# A nanobody interface on 2'-5' RNA ligase

The surface of 2'-5' RNA ligase that this nanobody covers consists of two helical stretches, an adjoining loop and residues near both ends of the chain. It mixes nonpolar patches with acidic, basic and amide side chains. All structures and effects on binding described here come from computational predictions of the complex, not from measurements.

Target sequence: MKKELDSLYKSIDQKGKAAILKNQFTDPYLCQVKADSRRGLTLLARLPVHVGRNIGYAQQKLRIANPNRYCYPLADLHLTVLDLIGARADFSLAPADLAAYQNSIKELLANCRPFSVTLQGLIASPSGILAAGYYSDELFELREALRLKLAKELPLAERYQTASGHVTIAHFKAPLNDSNGLLFDLAKMDQLRFGSFVVKQVDLVIHDWYNHDVKVIDEFALTALS

Starting binder sequence: QVQLQESGGGLVQPGGSLRLSCAASGTIFSNGFAGWYRQAPGKERELVASIGGRNLELYAESVEGRFTISRDNVKNTLYLQMNSLKPEDTAMYYCRDSRRYSWGQGTQVTVSS

Computed backbone of the complex, before any changes:
Amino acid sequence: MKKELDSLYKSIDQKGKAAILKNQFTDPYLCQVKADSRRGLTLLARLPVHVGRNIGYAQQKLRIANPNRYCYPLADLHLTVLDLIGARADFSLAPADLAAYQNSIKELLANCRPFSVTLQGLIASPSGILAAGYYSDELFELREALRLKLAKELPLAERYQTASGHVTIAHFKAPLNDSNGLLFDLAKMDQLRFGSFVVKQVDLVIHDWYNHDVKVIDEFALTALS
Amino acid sequence: QVQLQESGGGLVQPGGSLRLSCAASGTIFSNGFAGWYRQAPGKERELVASIGGRNLELYAESVEGRFTISRDNVKNTLYLQMNSLKPEDTAMYYCRDSRRYSWGQGTQVTVSS
């Protein structure tokens, strides 16, 4: 996975850095918070406190060059396992359909082992700043199994097929004051280690785009025999 | 690291059967998902069958009822029994366990009249 993930992150970073150079790196939804009604159904993992603290140090460094940034609070930081229904303004989900997702996911996750993640390096995407995640093969297999099972039983409406293990750490509320300064900060932190951890639990949530307003639908231990 | 070796491919007529094997060396299969994938020329690799740590079996719609995945923990081997083979099953077949780092060479299955 490491070689494929390096290639994926390099591709994302090239697009993000192009957006920074053009100063087209502002998140328009952060300027109109009251108008942002996007909600989605997601399987996600939370971060350990020590990893979140390490990310906080990187967020603080980004603040110096471009003070208009939005930095994710520790509680909002997350790794997406799978976006079952990508966040959208017209989100609607009948209780029977939600129960069907819960039941199908529960059976599948009981068959999955915990997976490891190492967060190392900052990159840019076109929409924000990411910590790059390098995950063990259990997550790859889990995503493939989820897609296979859910596509047969339920509408699967990913915005794009998630292959990364990234954690979004920041967005920007206004045009960059110093695009070159941001590029310099990213280059300094492109190998910065945030930590390694084992994901033993995945949450099914209905949440907003920033994972700030979260309704936890269920919590699943990854309980295949260890 | 776990080393996985695919075998059992070949040329068969439509309606025929093949049994693919995936042998693990150095350790046993994980207690997580293991699966068979295939890639036809010009197409993306796809998961065709998976078996979970509690033996949940999952199949792609295109192979359900015709293929059977199984795992033998004594022989440390993953199998794919492929029955009622069709020309559209022609592909390179790969096994993957949750401990495998990269794709192997695979085993070719060709279904041709």

Numbering is sequential along each chain and follows no antibody scheme. Initially, the binder's CDR2 hydrogen-bonds to target N111, its F33 lies between the helical stretches, and its R96 pairs with target D137 and E141. Each design modifies the current lead, beginning with the starting binder.

## The CDR loops across the helical face

The first design changes R to Y at position 54 in CDR2 and S to A at position 98 in CDR3, and its predicted association is disfavored relative to the current lead. Binder R54 hydrogen-bonds to the backbone of target A110 and T223, while S98 rests against target E138. The variant docks differently, with Y54 against target S92 through P95 and A98 grazing target E153 and L154. Losing the arginine's bonds may contribute, but neither change is tested alone.

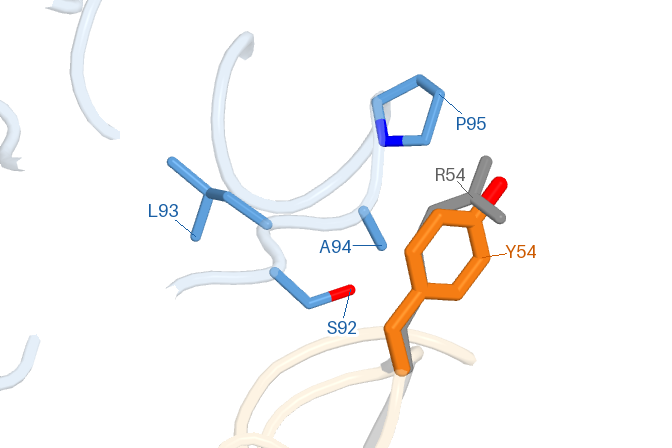
R to Y at position 54 is shown near target S92, L93, A94 and P95, with the old binder laid onto the new pose, the old side chain gray, the new one orange and target residues blue. Each close-up shows one of several predicted models, with close polar atoms joined by dashes; the text goes by what most predictions agree on, which may be fewer bonds.

With F to K at position 33 in CDR1 and Y to K at position 101 in CDR3, the complex is predicted to be far looser. In the lead, F33 contacts target L108, N111, C112 and A145, and Y101 shares a backbone hydrogen bond with target M1. The variant cannot be placed reliably, possibly because the largely nonpolar site around position 33 accommodates a charge poorly.

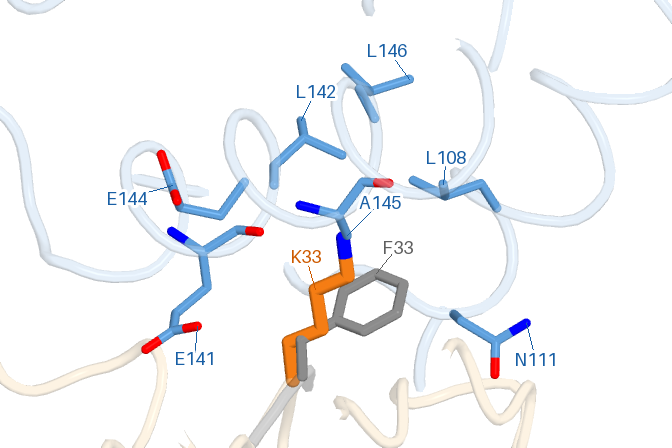
F to K at position 33 is overlaid on the earlier pose near target L108, N111, E141 and A145.

Changing L to K at position 56 and L to N at position 58, both in CDR2, gives a binder expected to hold the target far less firmly. The original L56 lies against target E107, L108 and N111, and L58 against target A145 and K149. No dependable binding mode emerges, suggesting that nonpolar packing matters at one or both positions.

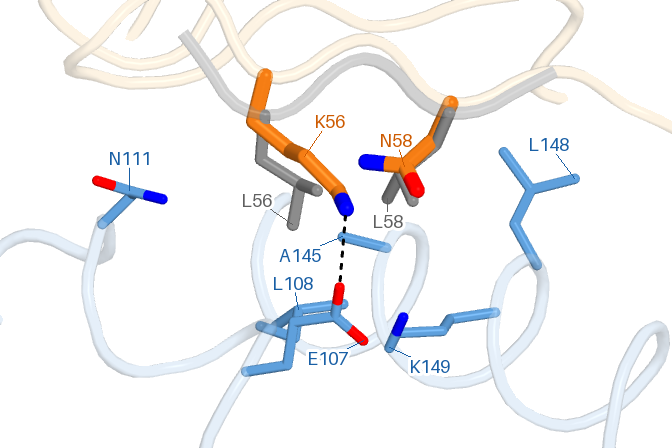
L to K at position 56 and L to N at position 58 appear with target E107, L108, A145 and K149.

Judged against the current lead, a design with R to K at position 100 and Y to S at position 101 has a firmer predicted hold. Either residue at CDR3 position 100 only brushes target D137. Binder S101 keeps the backbone bond to target M1, adds a hydrogen bond to that residue's backbone, and fits against target M1 and D137. Binder N31 also gains packing and a hydrogen bond with target S226. A small hydroxyl side chain may suit this edge better than a bulky ring, although the changes are not separated. Both are carried forward.

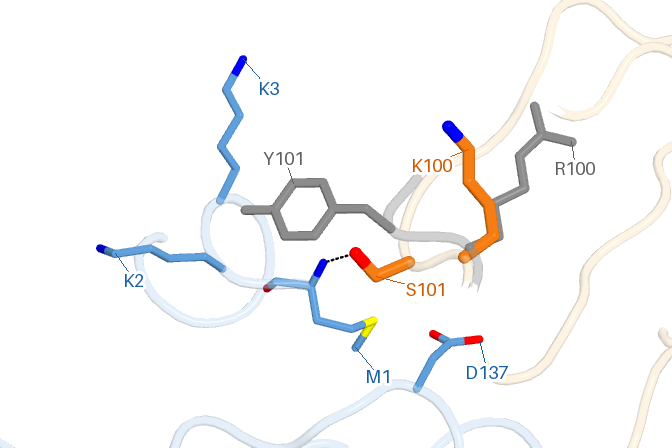
Y to S at position 101 and R to K at position 100 appear with target M1, K2, K3 and D137.

## The surface around target N111

For the binder carrying F to W at position 33 and G to A at position 53 in CDR2, predicted association is strongly disfavored relative to the new lead. W33 keeps the phenylalanine's partners and reaches target E141, while A53 retains the backbone bonds to target N111 and adds packing there. Binder N31 gains target R113 but loses its L225 contact and S226 bond, and binder R54 stops packing against target A110. The added bulk may displace neighboring loop residues.

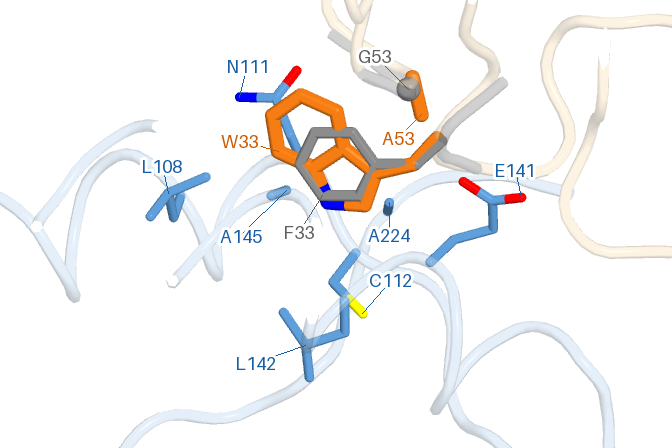
F to W at position 33 and G to A at position 53 appear with target L108, N111, E141 and A145.

Pairing F to W at position 33 with S to G at position 101 gives a complex predicted to be looser than the lead's. W33 adds contacts with target E141 and L142 and a hydrogen bond to the backbone of target L108. However, binder L56 loses its packing against target L108 and N111, and G101 keeps only the backbone bond to target M1. These losses plausibly outweigh what the larger ring adds.

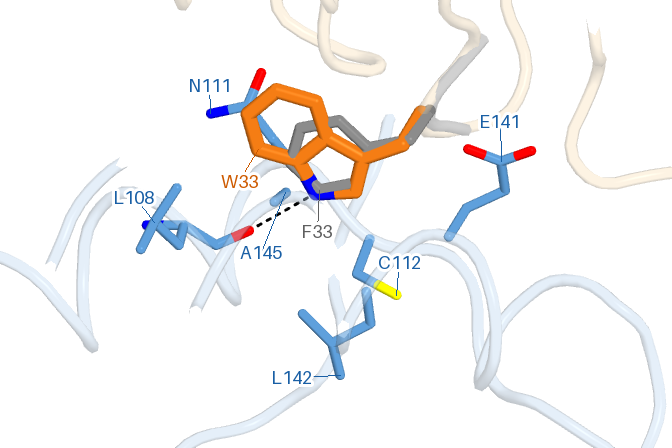
F to W at position 33 is shown among target L108, N111, C112, E141, L142 and A145.

With N to L at position 31 in CDR1 and G to A at position 53, the binder is expected to grip much less firmly. In the lead, N31 hydrogen-bonds to the backbone of target L225 and S226, and G53 bonds to target N111. A leucine side chain cannot form such bonds, but the variant's placement is too uncertain to show what is lost.

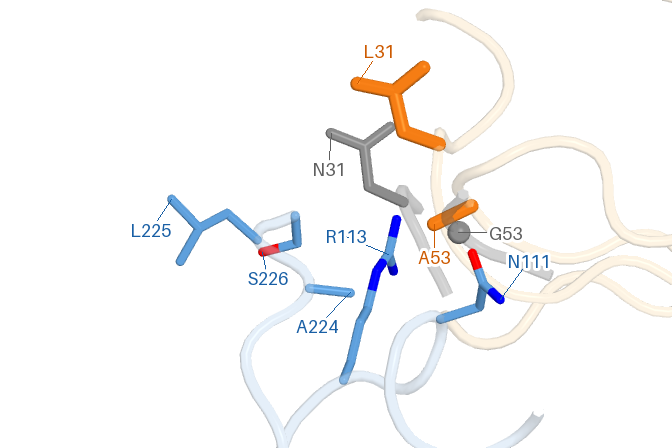
N to L at position 31 and G to A at position 53 appear with target N111, R113, L225 and S226.

Compared with the current lead, the design with G to A at position 53 and R to K at position 54 has a looser modelled hold. A53 again adds packing against target N111. K54 keeps the backbone bond to that residue but gives up the arginine's packing and its hydrogen bonds to target A110 and T223. Positive charge alone may not replace the branched guanidinium group.

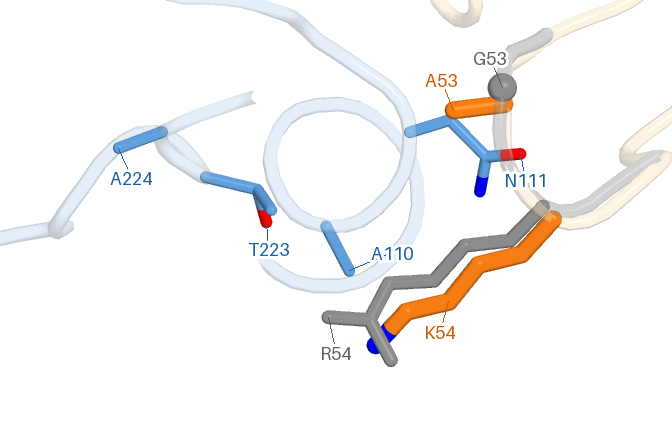
R to K at position 54 and G to A at position 53 appear with target A110, N111, T223 and A224.

When F to W at position 33 accompanies R to K at position 54, computed association is strongly disfavored. W33 again bonds to the backbone of target L108 and reaches E141 and L142. K54 contacts target A110, N111 and L225 and bonds to T223, though it lacks the arginine's bonds to the target backbone. The contacts do not readily explain so large a decline.

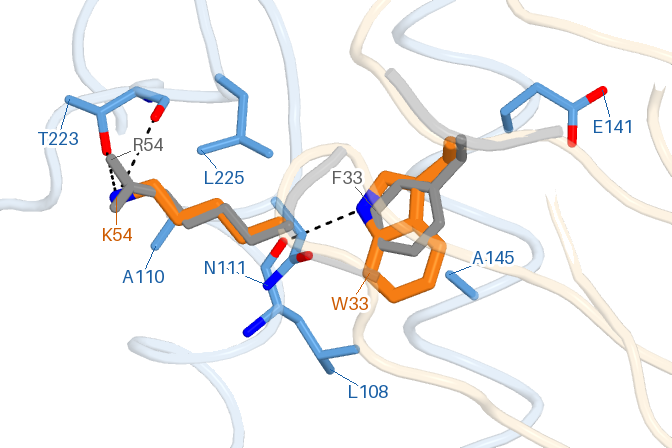
F to W at position 33 and R to K at position 54 appear with target L108, A110, N111 and T223.

The complex bearing G to D at position 52 in CDR2 and R to K at position 99 in CDR3 is predicted to be much looser. In the lead, G52 only skims target N111, and R99 has no persistent partner. The variant finds no reliable orientation, perhaps because a side chain at position 52 crowds or reshapes CDR2.

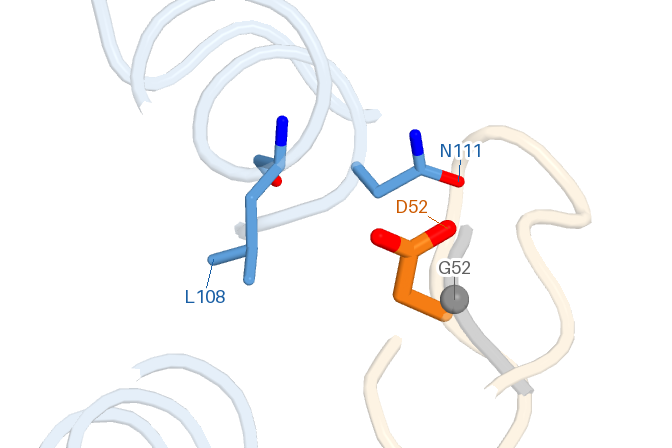
G to D at position 52 is overlaid on the earlier pose beside target L108 and N111.

## CDR1 and the target's acidic patch

With S to G at position 30 and A to T at position 34, both in CDR1, the binder is predicted to hold the target more firmly. Position 30 loses a faint contact with target R113, and position 34 gains an equally faint one with target E141. Elsewhere, binder R96 gains packing against target D137, and binder S101 now hydrogen-bonds to that aspartate. Binder N31 gains target R113 while losing its bonds to target L225 and S226 and its packing on S226. The benefit therefore seems indirect, perhaps through how the loops settle. Both changes are carried forward.

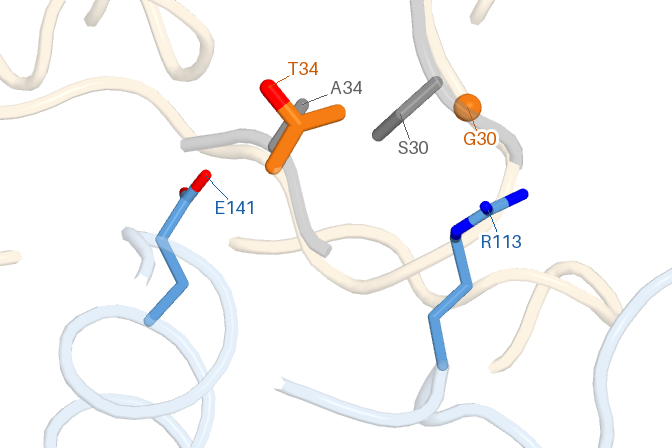
S to G at position 30 and A to T at position 34 appear with target R113 and E141.

Against this new lead, the design with N to Y at position 31 and R to Y at position 96 in CDR3 has a far looser predicted hold. The lead's N31 touches target R113 and L225, while its R96 lies along target D137, F140 and E141 and forms a salt bridge with D137. Tyrosine cannot supply that charge, which may help explain why the variant has no well-defined placement.

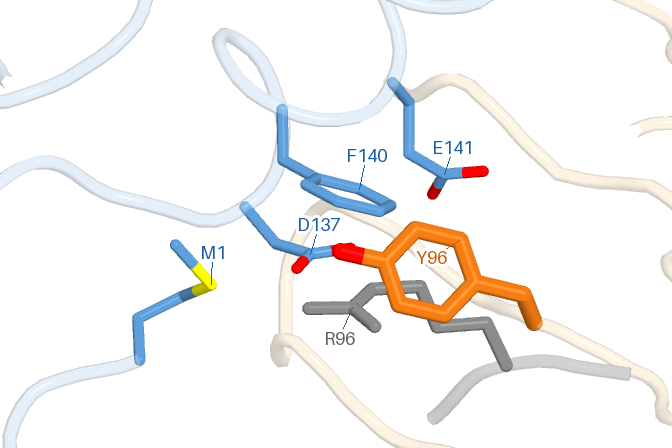
R to Y at position 96 is overlaid on the earlier pose near target D137, F140 and E141.

For the binder carrying F to I at position 33 and R to L at position 96, modelled association is heavily disfavored. The changes remove the aromatic ring facing target L108, N111 and A145 and the charge paired with target D137. No trustworthy arrangement results, suggesting that hydrophobic character alone is insufficient at one or both sites.

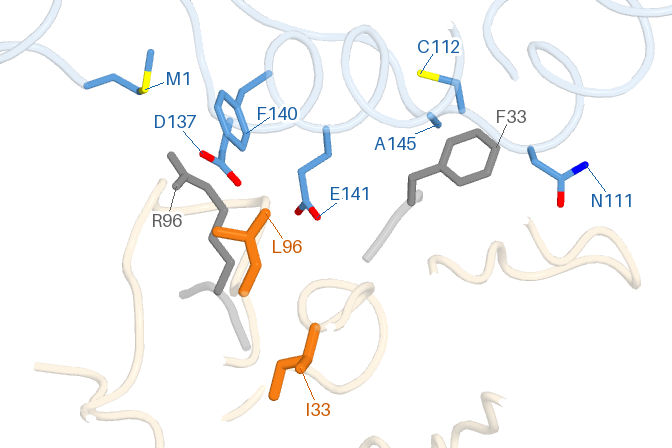
F to I at position 33 and R to L at position 96 are overlaid on the earlier pose near target N111, D137, F140 and A145.

## The CDR2 flanks and the target's N terminus

With G to L at position 52 and Y to D at position 59, both in CDR2, the complex is expected to be far looser. The lead's G52 makes marginal contact with target N111, and its Y59 forms a backbone hydrogen bond with target K152. The variant's position is unresolved. Limited room at position 52 would fit both the aspartate and leucine results, though each comes with another change.

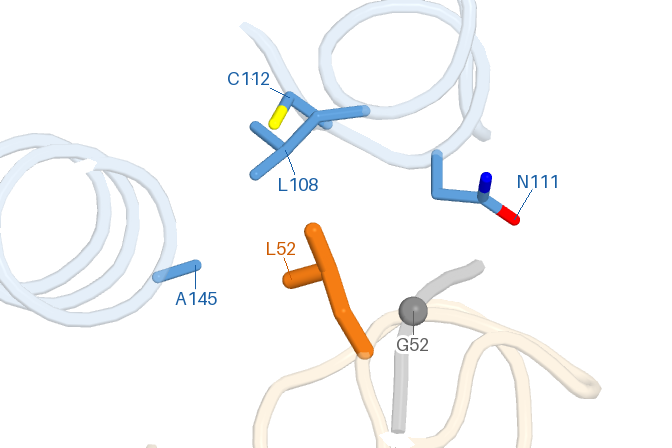
G to L at position 52 is shown with target L108, N111, C112 and A145.

Changing Y to W at position 59 and S to I at position 101 yields a binder predicted to hold much less firmly. W59 preserves the backbone bond with target K152, but I101 loses the serine's contacts with target M1 and D137. The binder shifts, losing N31 packing on target L225, a G53 bond to target N111 and R96 packing on target D137. A branched hydrocarbon probably suits this polar edge poorly, although W59 may also contribute.

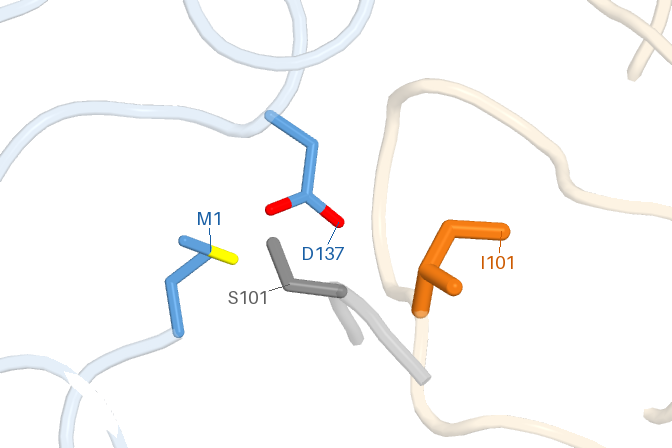
S to I at position 101 is shown with target M1 and D137.

## The whole interface

The best design combines S to G at position 30, A to T at 34, R to K at 100 and Y to S at 101. Its interface is modelled with confidence, and its predicted binding is far better than that of the starting binder.

Final binder sequence: QVQLQESGGGLVQPGGSLRLSCAASGTIFGNGFTGWYRQAPGKERELVASIGGRNLELYAESVEGRFTISRDNVKNTLYLQMNSLKPEDTAMYYCRDSRKSSWGQGTQVTVSS

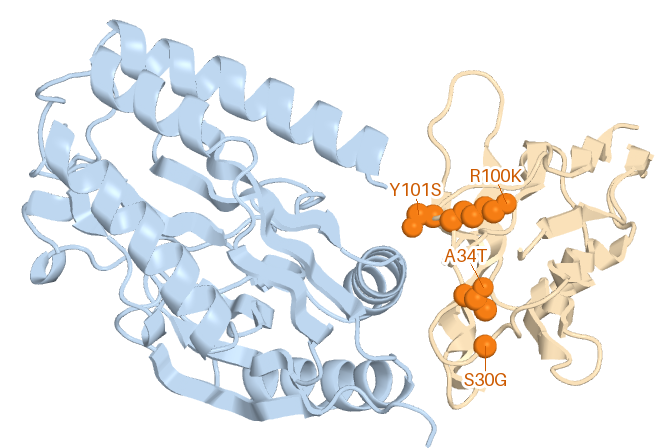
The final complex shows the target in pale blue and the binder in pale orange, with side chains that differ from the start as orange spheres.

Because every design pairs its changes, preferences at single positions remain inferences. The predictions favor a CDR2 whose backbone hydrogen-bonds to target N111, with glycines at 52 and 53 and an arginine at 54 that reaches the target backbone. On the helices, they favor phenylalanine at binder position 33 and leucines at 56 and 58. The unchanged framework adds Y37 and W103 against target F140, L47 against target E144 and L148, and E64 paired with target K152.

Near target D137, the predictions favor a positive arginine at 96 and a small, hydrogen-bonding serine at 101, accompanied by K100. In CDR1, they favor keeping the polar N31 alongside G30 and T34. They disfavor charged or polar replacements at the nonpolar contacts, added bulk at 52 and 53, loss of either interface arginine, and tryptophan at 33, even though it touches more of the target.